User: What is the target, and where does the nanobody sit on it?

Target sequence: MASSRFQDLQARVKELKRMLLPSKFDPTGSYKDPLRVTTRALSFRVLTHAEVETYLEDRVLEVATTALDAWEMNKFVSVVTFHLIGFGGRATDRPPDSLHATEPNKIKQWPSKTLIDDRFSKCVSEFNKRIRLENHGIKEKNIMEMFIPIGFDMGKCDAIFLQAMSNFGEARGAVAHTSGKGHVQKAVDPKDEYTTLQKLIASLEVIDGEFDRLLNASKAPQ

Starting nanobody: QVQLQESGGGLVQPGGSLRLSCAASGFTFSIFYMGWVRQAPGEGREWVSAINDIGSTTYYADSVKGRFTIARDNVKNTLYLLMDSLKSDDTAVYYCARVATGSSPTDFEFKYWGQGTQVTVSS

The two are predicted to dock like this:
């Protein structure tokens, strides 16, 4: 059973196909106005990449925020909580030698370093910033950085899936790096673009199920 | 714990404007989607607008699109609703609300509401 966010992703991809790709694919790959068709197919690649990236970020962050909410509201600890504390922050400081500040502005920082509520809150906030502001892609490295800190079962990310995500990221990056040169060396078949994306979206169904499992595990019992 | 305090409501003539504010405390405001919900006299609650955690994506009910603007300030932990071109149909109690985690843009659920602020559009 697909999540609402996965259904939204599927619907947005379908709309982008309608807007950008030919309504009928030519079996030979030949089209009237091939530069226009190629430009639209490349636009489809870039925009669907952004949609997949946003989907993954949204799913990852909703798991993290659910775990924090469960702790703040109910003192509930989940496996997601444990992983976020272990991997979600940038560093774990040693306890201070004294609660008294010896330098300007240090007093305002001590509660966040000595109390678990403040430490976990800061950990999730820093993870959120990393994902929203510093993550730039969906390649294997990006997948590891998004998924491991929430306790994602990396066994669901087989080698074929990780390679497909990395290939998609490479293909998207090639568009961005060549767009200002005024030369397009490779013909792009819009059928191939759509077919490749459909296979990738299908592989995300297993990923979507794991997000649901984590989300449910991160909620306080009713 | 979660505390949401709305302000800025009042009486305004049709075509007028109001700016609602919501002060948030007791939770990490900057990582949750937030929204506005309203309840007209004798009616159920109706969602009005929502905004994602960093403010990069906003959502509006069809009845308010083009007239209302949602915004947030994650430094001040404050949510805003700028209401322009107000109509008598906008008369309601407006609630600041936190979007329930796991809800989607097409199916927002809200968890935790403030006490509300009254908006009355009347000549």
């Amino acid at each position: 059973m697909a999540s609402s966010r996965f259904q939204d992703l599927q619907a947005r991809v379908k709309e982008l196909k309608r807007m950008l790709l030919p309504s009928k694919f030519d079996p030979t790959g030949s089209y009237k106005d091939p530069l226009r068709v190629t430009t639209r197919a490349l636009s489809f690649r870039v925009l669907t990449h952004a949609e997949v990236e946003t989907y993954l970020e949204d799913r990852v962050l909703e798991v993290a925020t659910t775990a924090l909410d469960a702790w703040e509201m109910n003192k509930f600890v989940s496996v997601v909580t444990f992983h976020l504390i272990g991997f979600g922050g940038r560093a774990t400081d040693r306890p201070p030698d004294s609660l008294h500040a010896t330098e300007p502005n240090k007093i305002k920082q001590w509660p966040s370093k000595t109390l678990i509520d403040d430490r976990f809150s800061k950990c999730v906030s820093e993870f959120n910033k990393r994902i929203r502001l510093e993550n730039h892609g969906i390649k294997e490295k990006n997948i590891m950085e998004m998924f491991i800190p929430i306790g994602f079962d990396m066994g669901k990310c087989d080698a074929i899936f990780l390679q497909a995500m990395s290939n998609f990221g490479e293909a998207r990056g090639a568009v961005a790096h060549t767009s200002g040169k005024g030369h397009v060396q490779k013909a792009v078949d819009p059928k191939d673009e759509y077919t490749t994306l459909q296979k990738l979206i299908a592989s995300l169904e297993v990923i979507d199920g794991e997000f649901d499992r984590l989300l449910n595990a991160s909620k306080a019992p009713q | 714990q979660v505390q949401l305090q709305e302000s800025g409501g009042g009486l305004v003539q049709p075509g007028g404007s109001l700016r609602l504010s919501c002060a948030a405390s007791g939770f990490t405001f900057s990582i949750f989607y937030m929204g506005w919900v309203r309840q007209a006299p004798g009616e159920g609650r109706e969602w009005v607008s929502a905004i994602n955690d960093i403010g990069s994506t906003t959502y509006y009910a069809d009845s308010v699109k083009g007239r209302f603007t949602i915004a947030r300030d994650n430094v001040k932990n404050t949510l805003y609703l700028l209401m322009d071109s107000l109509k008598s149909d906008d008369t309601a109690v407006y609630y600041c609300a936190r979007v329930a985690t796991g809800s989607s843009p097409t199916d927002f659920e809200f968890k935790y509401w403030g006490q509300g602020t009254q908006v009355t559009v009347s000549s």

Reply: It is a RiboL-PSP-HEPN domain-containing protein from Alphaproteobacteria. The site is largely helical and includes target residues T65 to M73, S121 to R132, and S4. Numbering is sequential along each chain and follows no antibody scheme. All structures and effects on binding here are computed rather than measured.

User: What does G26→D + I31→N do?

Reply: In CDR1, G26 grazes the target's M73, while I31 rests against its T65, L68 and N128. The variant is predicted to bind far more weakly, and the start remains the running best. No reliable pose emerges. Losing a hydrophobic contact may be responsible, but the two changes cannot be separated.

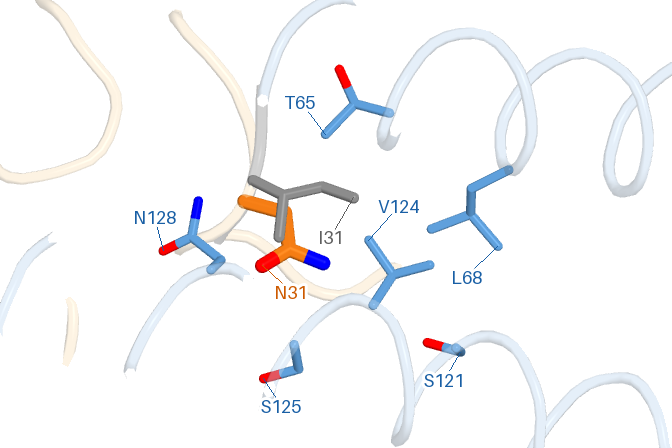
I31→N, with the old side chain gray, the new one orange, and target residues including T65, L68 and N128 blue. In every panel, a dashed line is a polar contact in that particular model; a bond that most other predictions lack is treated as absent in the text.

User: And F27→R + I54→W?

Reply: F27 brushes target E72, and I54, in CDR2, lies against target R132. The prediction is about level, so neither change is kept. The tryptophan reaches target R132 and L133, while the arginine makes only glancing contacts. Gains and losses elsewhere may cancel out.

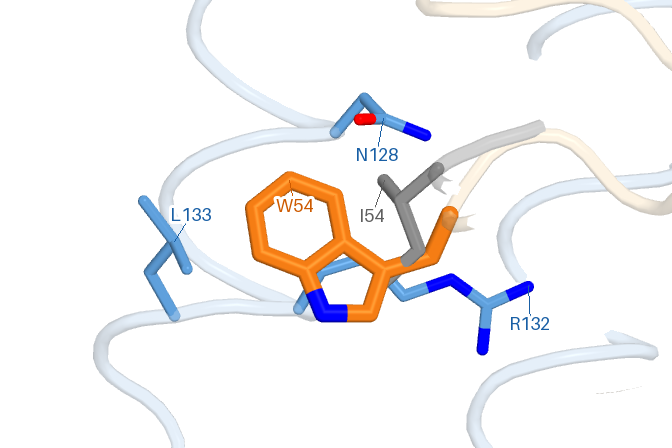
I54→W beside target N128, R132 and L133.

User: What about R98→W?

Reply: R98, in CDR3, forms a salt bridge with target D69. This step comes out behind in the prediction and is dropped. Its pose is uncertain, but tryptophan lacks the positive charge that probably suits this acidic patch.

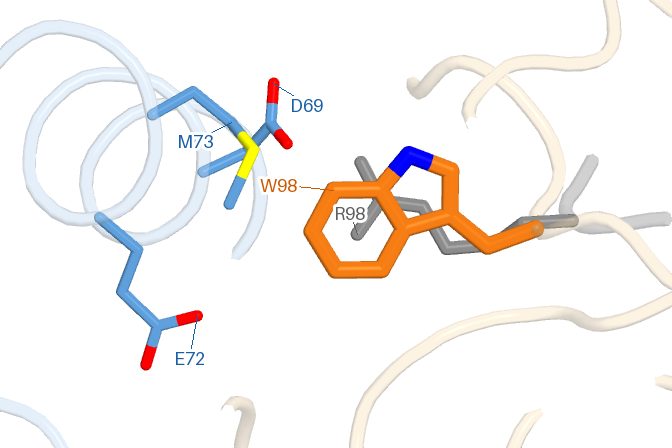
R98→W near target D69, E72 and M73.

User: How does I31→Q + Y33→E fare?

Reply: I31 contacts target T65, L68 and N128, and Y33, also in CDR1, skims target R5, D58 and R132. Predicted binding is much weaker, so the start stays. Without a dependable pose, the loss of two large, mostly nonpolar side chains is only a plausible cause.

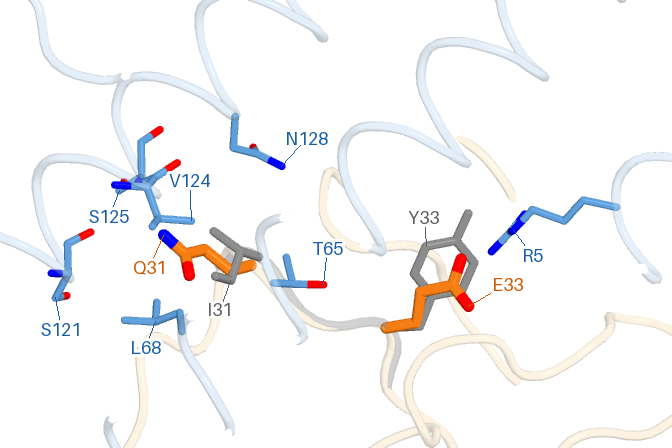
I31→Q + Y33→E laid onto the earlier pose, near target R5, T65, L68 and N128.

User: What happens with F27→L?

Reply: F27 has only its faint contact with target E72. The prediction is essentially unchanged, and phenylalanine stays. Leucine just reaches target S125, and the surrounding contacts rearrange as they do with F27→R + I54→W. This position seems to contribute little directly.

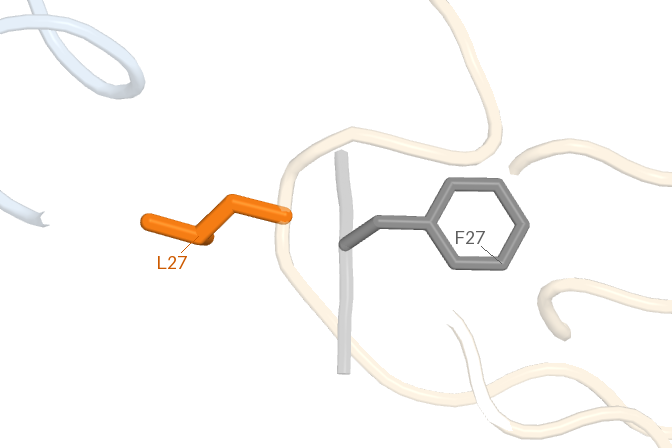
F27→L, with the old binder laid onto the new pose and no target residue close enough to draw.

User: And F32→I + A100→K?

Reply: F32, in CDR1, sits against target T65 and D69, while A100, in CDR3, has no lasting contact. The pair is predicted to bind more tightly and becomes the running best. I32 only grazes target T65, and K100 finds no steady partner, so their own contacts do not explain the gain. It may be indirect: binder Y33 gains a hydrogen bond to target R132, and binder T28 adds contacts with target L68 and E72.

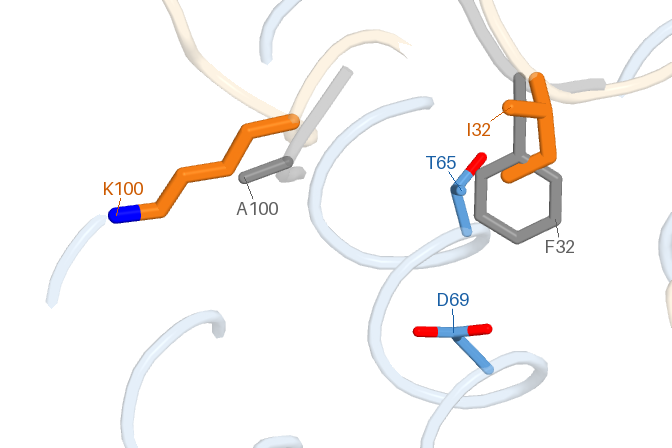
F32→I + A100→K with target T65 and D69.

User: What does T101→S do from there?

Reply: T101, in CDR3, now leans on target E62 and T65. Serine comes out behind in the prediction and is not kept. It hydrogen-bonds to target T66, which in this setting apparently fails to repay the packing lost with threonine's methyl group.

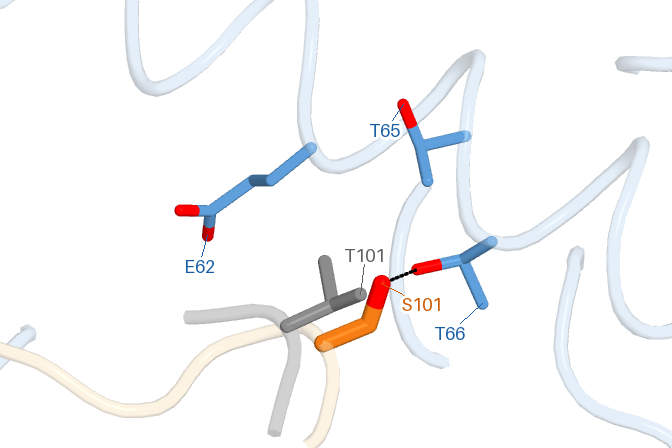
T101→S beside target E62, T65 and T66.

User: What about Y33→K + R98→Q?

Reply: Y33 hydrogen-bonds to target R132, and R98 pairs with target D69. The variant falls far behind the running best in the prediction, with no trustworthy pose. Glutamine cannot form a salt bridge, and lysine may be repelled by the target's arginines; either could contribute.

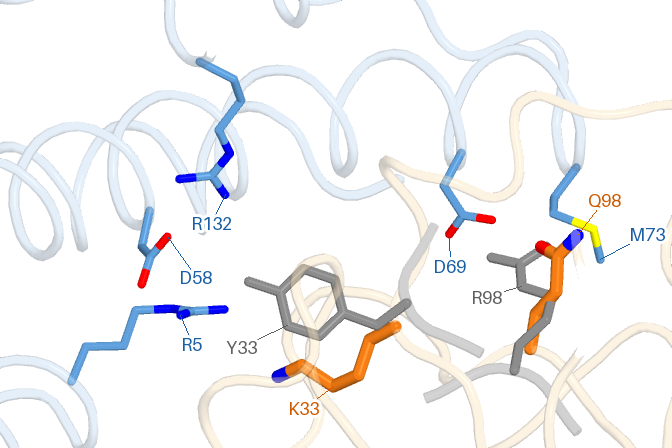
Y33→K + R98→Q among target R5, D58, D69 and R132.

User: And F27→M?

Reply: F27 lightly touches target E72 and M73. The variant is predicted to bind more weakly and is set aside. Methionine makes no steady contact, binder T28 loses its added contacts, and binder I31 leaves target T65. In this design, the ring may help position CDR1.

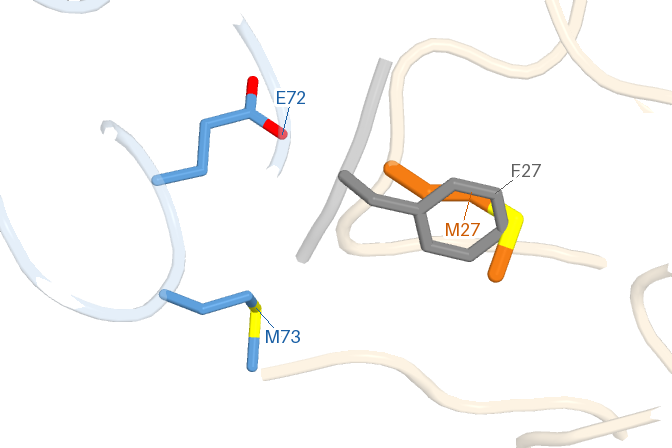
F27→M near target E72 and M73.

User: How does Y33→L compare?

Reply: Y33 holds its hydrogen bond to target R132. Leucine comes out behind in the prediction, so tyrosine stays. The new side chain has no stable target contact, probably because it is shorter and has no hydroxyl.

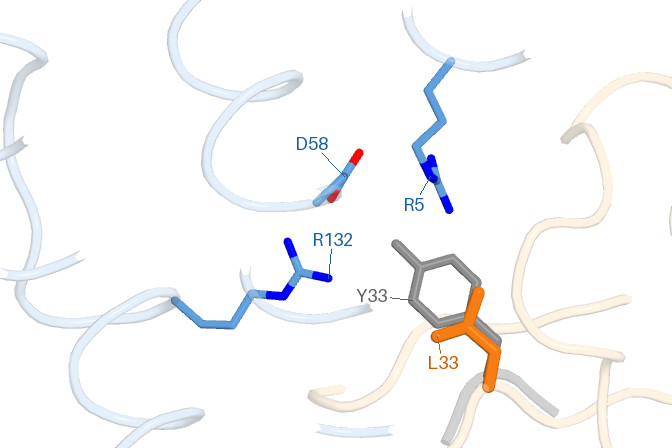
Y33→L with target R5, D58 and R132.

User: What does I32→F + T101→S give?

Reply: I32 skims target T65, and T101 rests on target E62 and T65. This pair comes out ahead in the prediction and becomes the running best, with K100 retained. The pose shifts. The restored F32 meets target L68, while S101 nestles against target T65 and T66 and hydrogen-bonds to T65 and D69. Binder I31 adds target V124 and S125, and binder Y33 bonds to target R5. Since the same serine loses ground beside I32, its value appears to depend on the residue at 32 and the resulting pose.

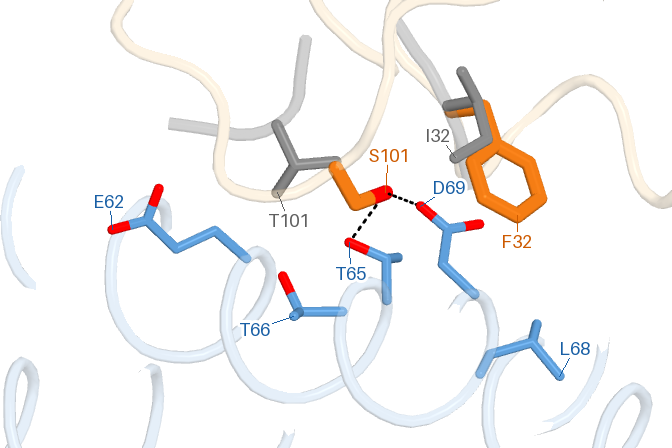
I32→F + T101→S with target E62, T65, T66, L68 and D69.

User: And T28→A + I31→Q?

Reply: T28, in CDR1, hydrogen-bonds to target S121, and I31 fits among target T65, V124, S125 and N128. The variant is predicted to bind far more weakly and is discarded. No reliable pose is available. Every polar replacement of I31 accompanies a large drop, suggesting a need for hydrophobic packing, though each comes with a second change.

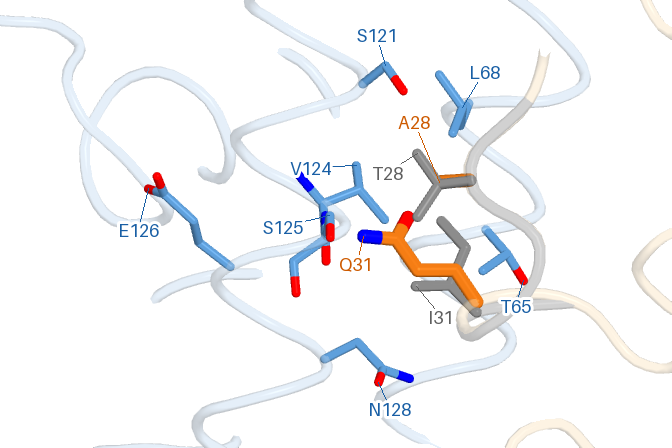
T28→A + I31→Q laid onto the earlier pose, near target T65, S121, V124, S125 and N128.

User: What about F32→K + S104→Y?

Reply: F32 lies against target L68, and S104, in CDR3, brushes target S4. The prediction is roughly even, so the running best stands. Lysine forms salt bridges with target D69 and E72, while tyrosine covers target S4 and R5 and hydrogen-bonds to D8. These gains may be offset by losing the phenylalanine's packing and binder K111's salt bridge to target D69.

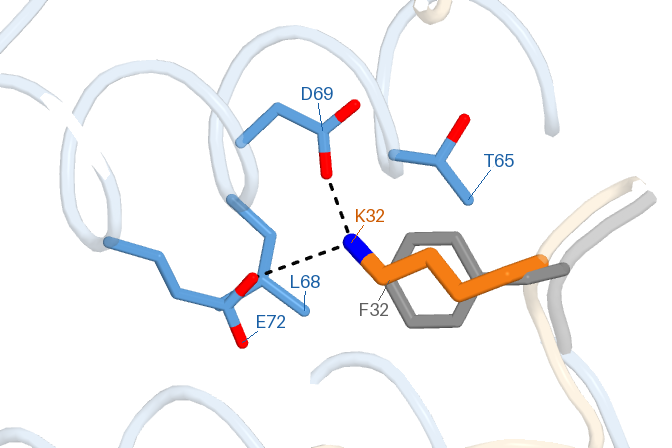
F32→K beside target T65, L68, D69 and E72.

User: How does R98→M fare?

Reply: R98 now pairs with both D69 and E72 of the target. Predicted binding is weaker, and arginine stays. Methionine is long but uncharged and makes no lasting contact, which again points to the importance of charge here.

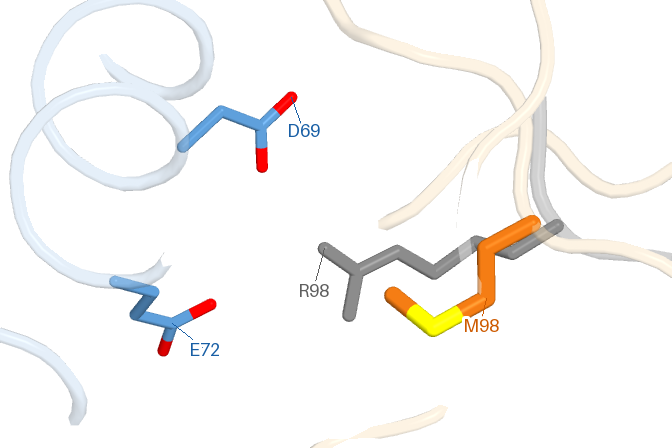
R98→M near target D69 and E72.

User: And Y33→A?

Reply: Y33 hydrogen-bonds to target R5. Alanine comes out behind in the prediction and is dropped. Like leucine, it has no steady contact, consistent with a need for tyrosine's reach and polar tip.

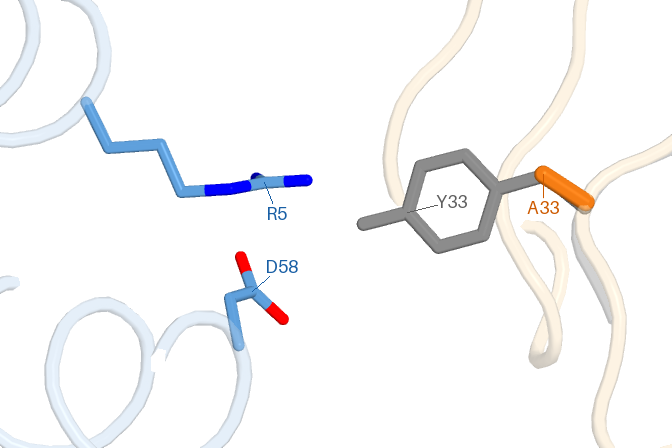
Y33→A with target R5 and D58.

User: What does P105→L do?

Reply: P105, in CDR3, rests against target R5. The variant is predicted to bind more tightly and becomes the running best. Leucine touches the same residue, so the contacts alone do not explain the gain. It may fit the arginine's aliphatic stem better, or removing proline may let the loop relax.

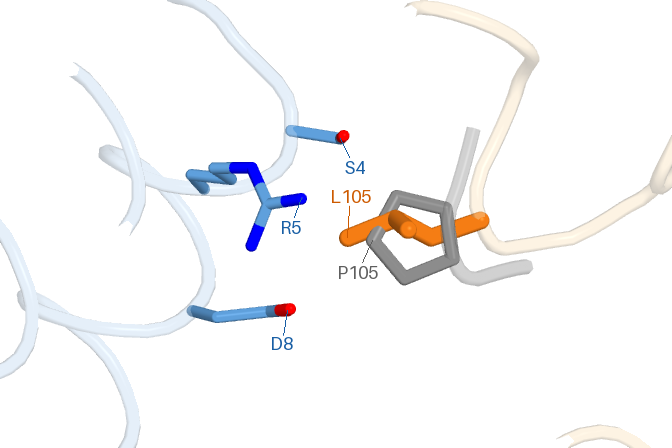
P105→L beside target S4, R5 and D8.

User: Which design is best overall?

Reply: The one carrying A100→K + T101→S + P105→L. It is predicted to bind far more tightly than the start, and its interface is modelled with confidence.

Its sequence: QVQLQESGGGLVQPGGSLRLSCAASGFTFSIFYMGWVRQAPGEGREWVSAINDIGSTTYYADSVKGRFTIARDNVKNTLYLLMDSLKSDDTAVYYCARVKSGSSLTDFEFKYWGQGTQVTVSS

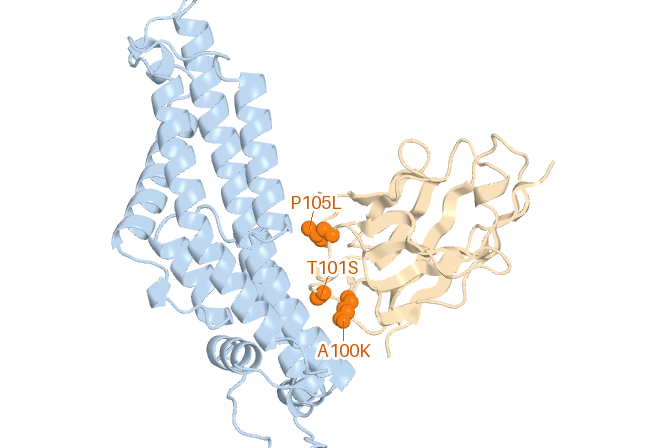
The final complex, with the target pale blue, the binder pale orange, and side chains that differ from the start as orange spheres.

User: What does this target want from a binder?

Reply: In CDR1, the predictions favor hydrophobic I31 against target V124, S125 and N128, F32 on target L68, and Y33 reaching target R5. In CDR2, D53 bonds to target N128 and R132, though it is never varied, and I54 lies against that arginine.

In CDR3, they favor positively charged R98 facing target D69 and E72, and leucine at 105 against target R5. A small hydrogen-bonding serine at 101 suits target T65, T66 and D69 when paired with F32, but is disfavored with I32. K100 is carried along with no demonstrated contribution of its own.

The predictions argue against uncharged residues at binder position 98, shorter nonpolar ones at 33 and, less certainly, polar ones at 31. Extra contacts alone do not assure tighter predicted binding, since they can displace existing ones.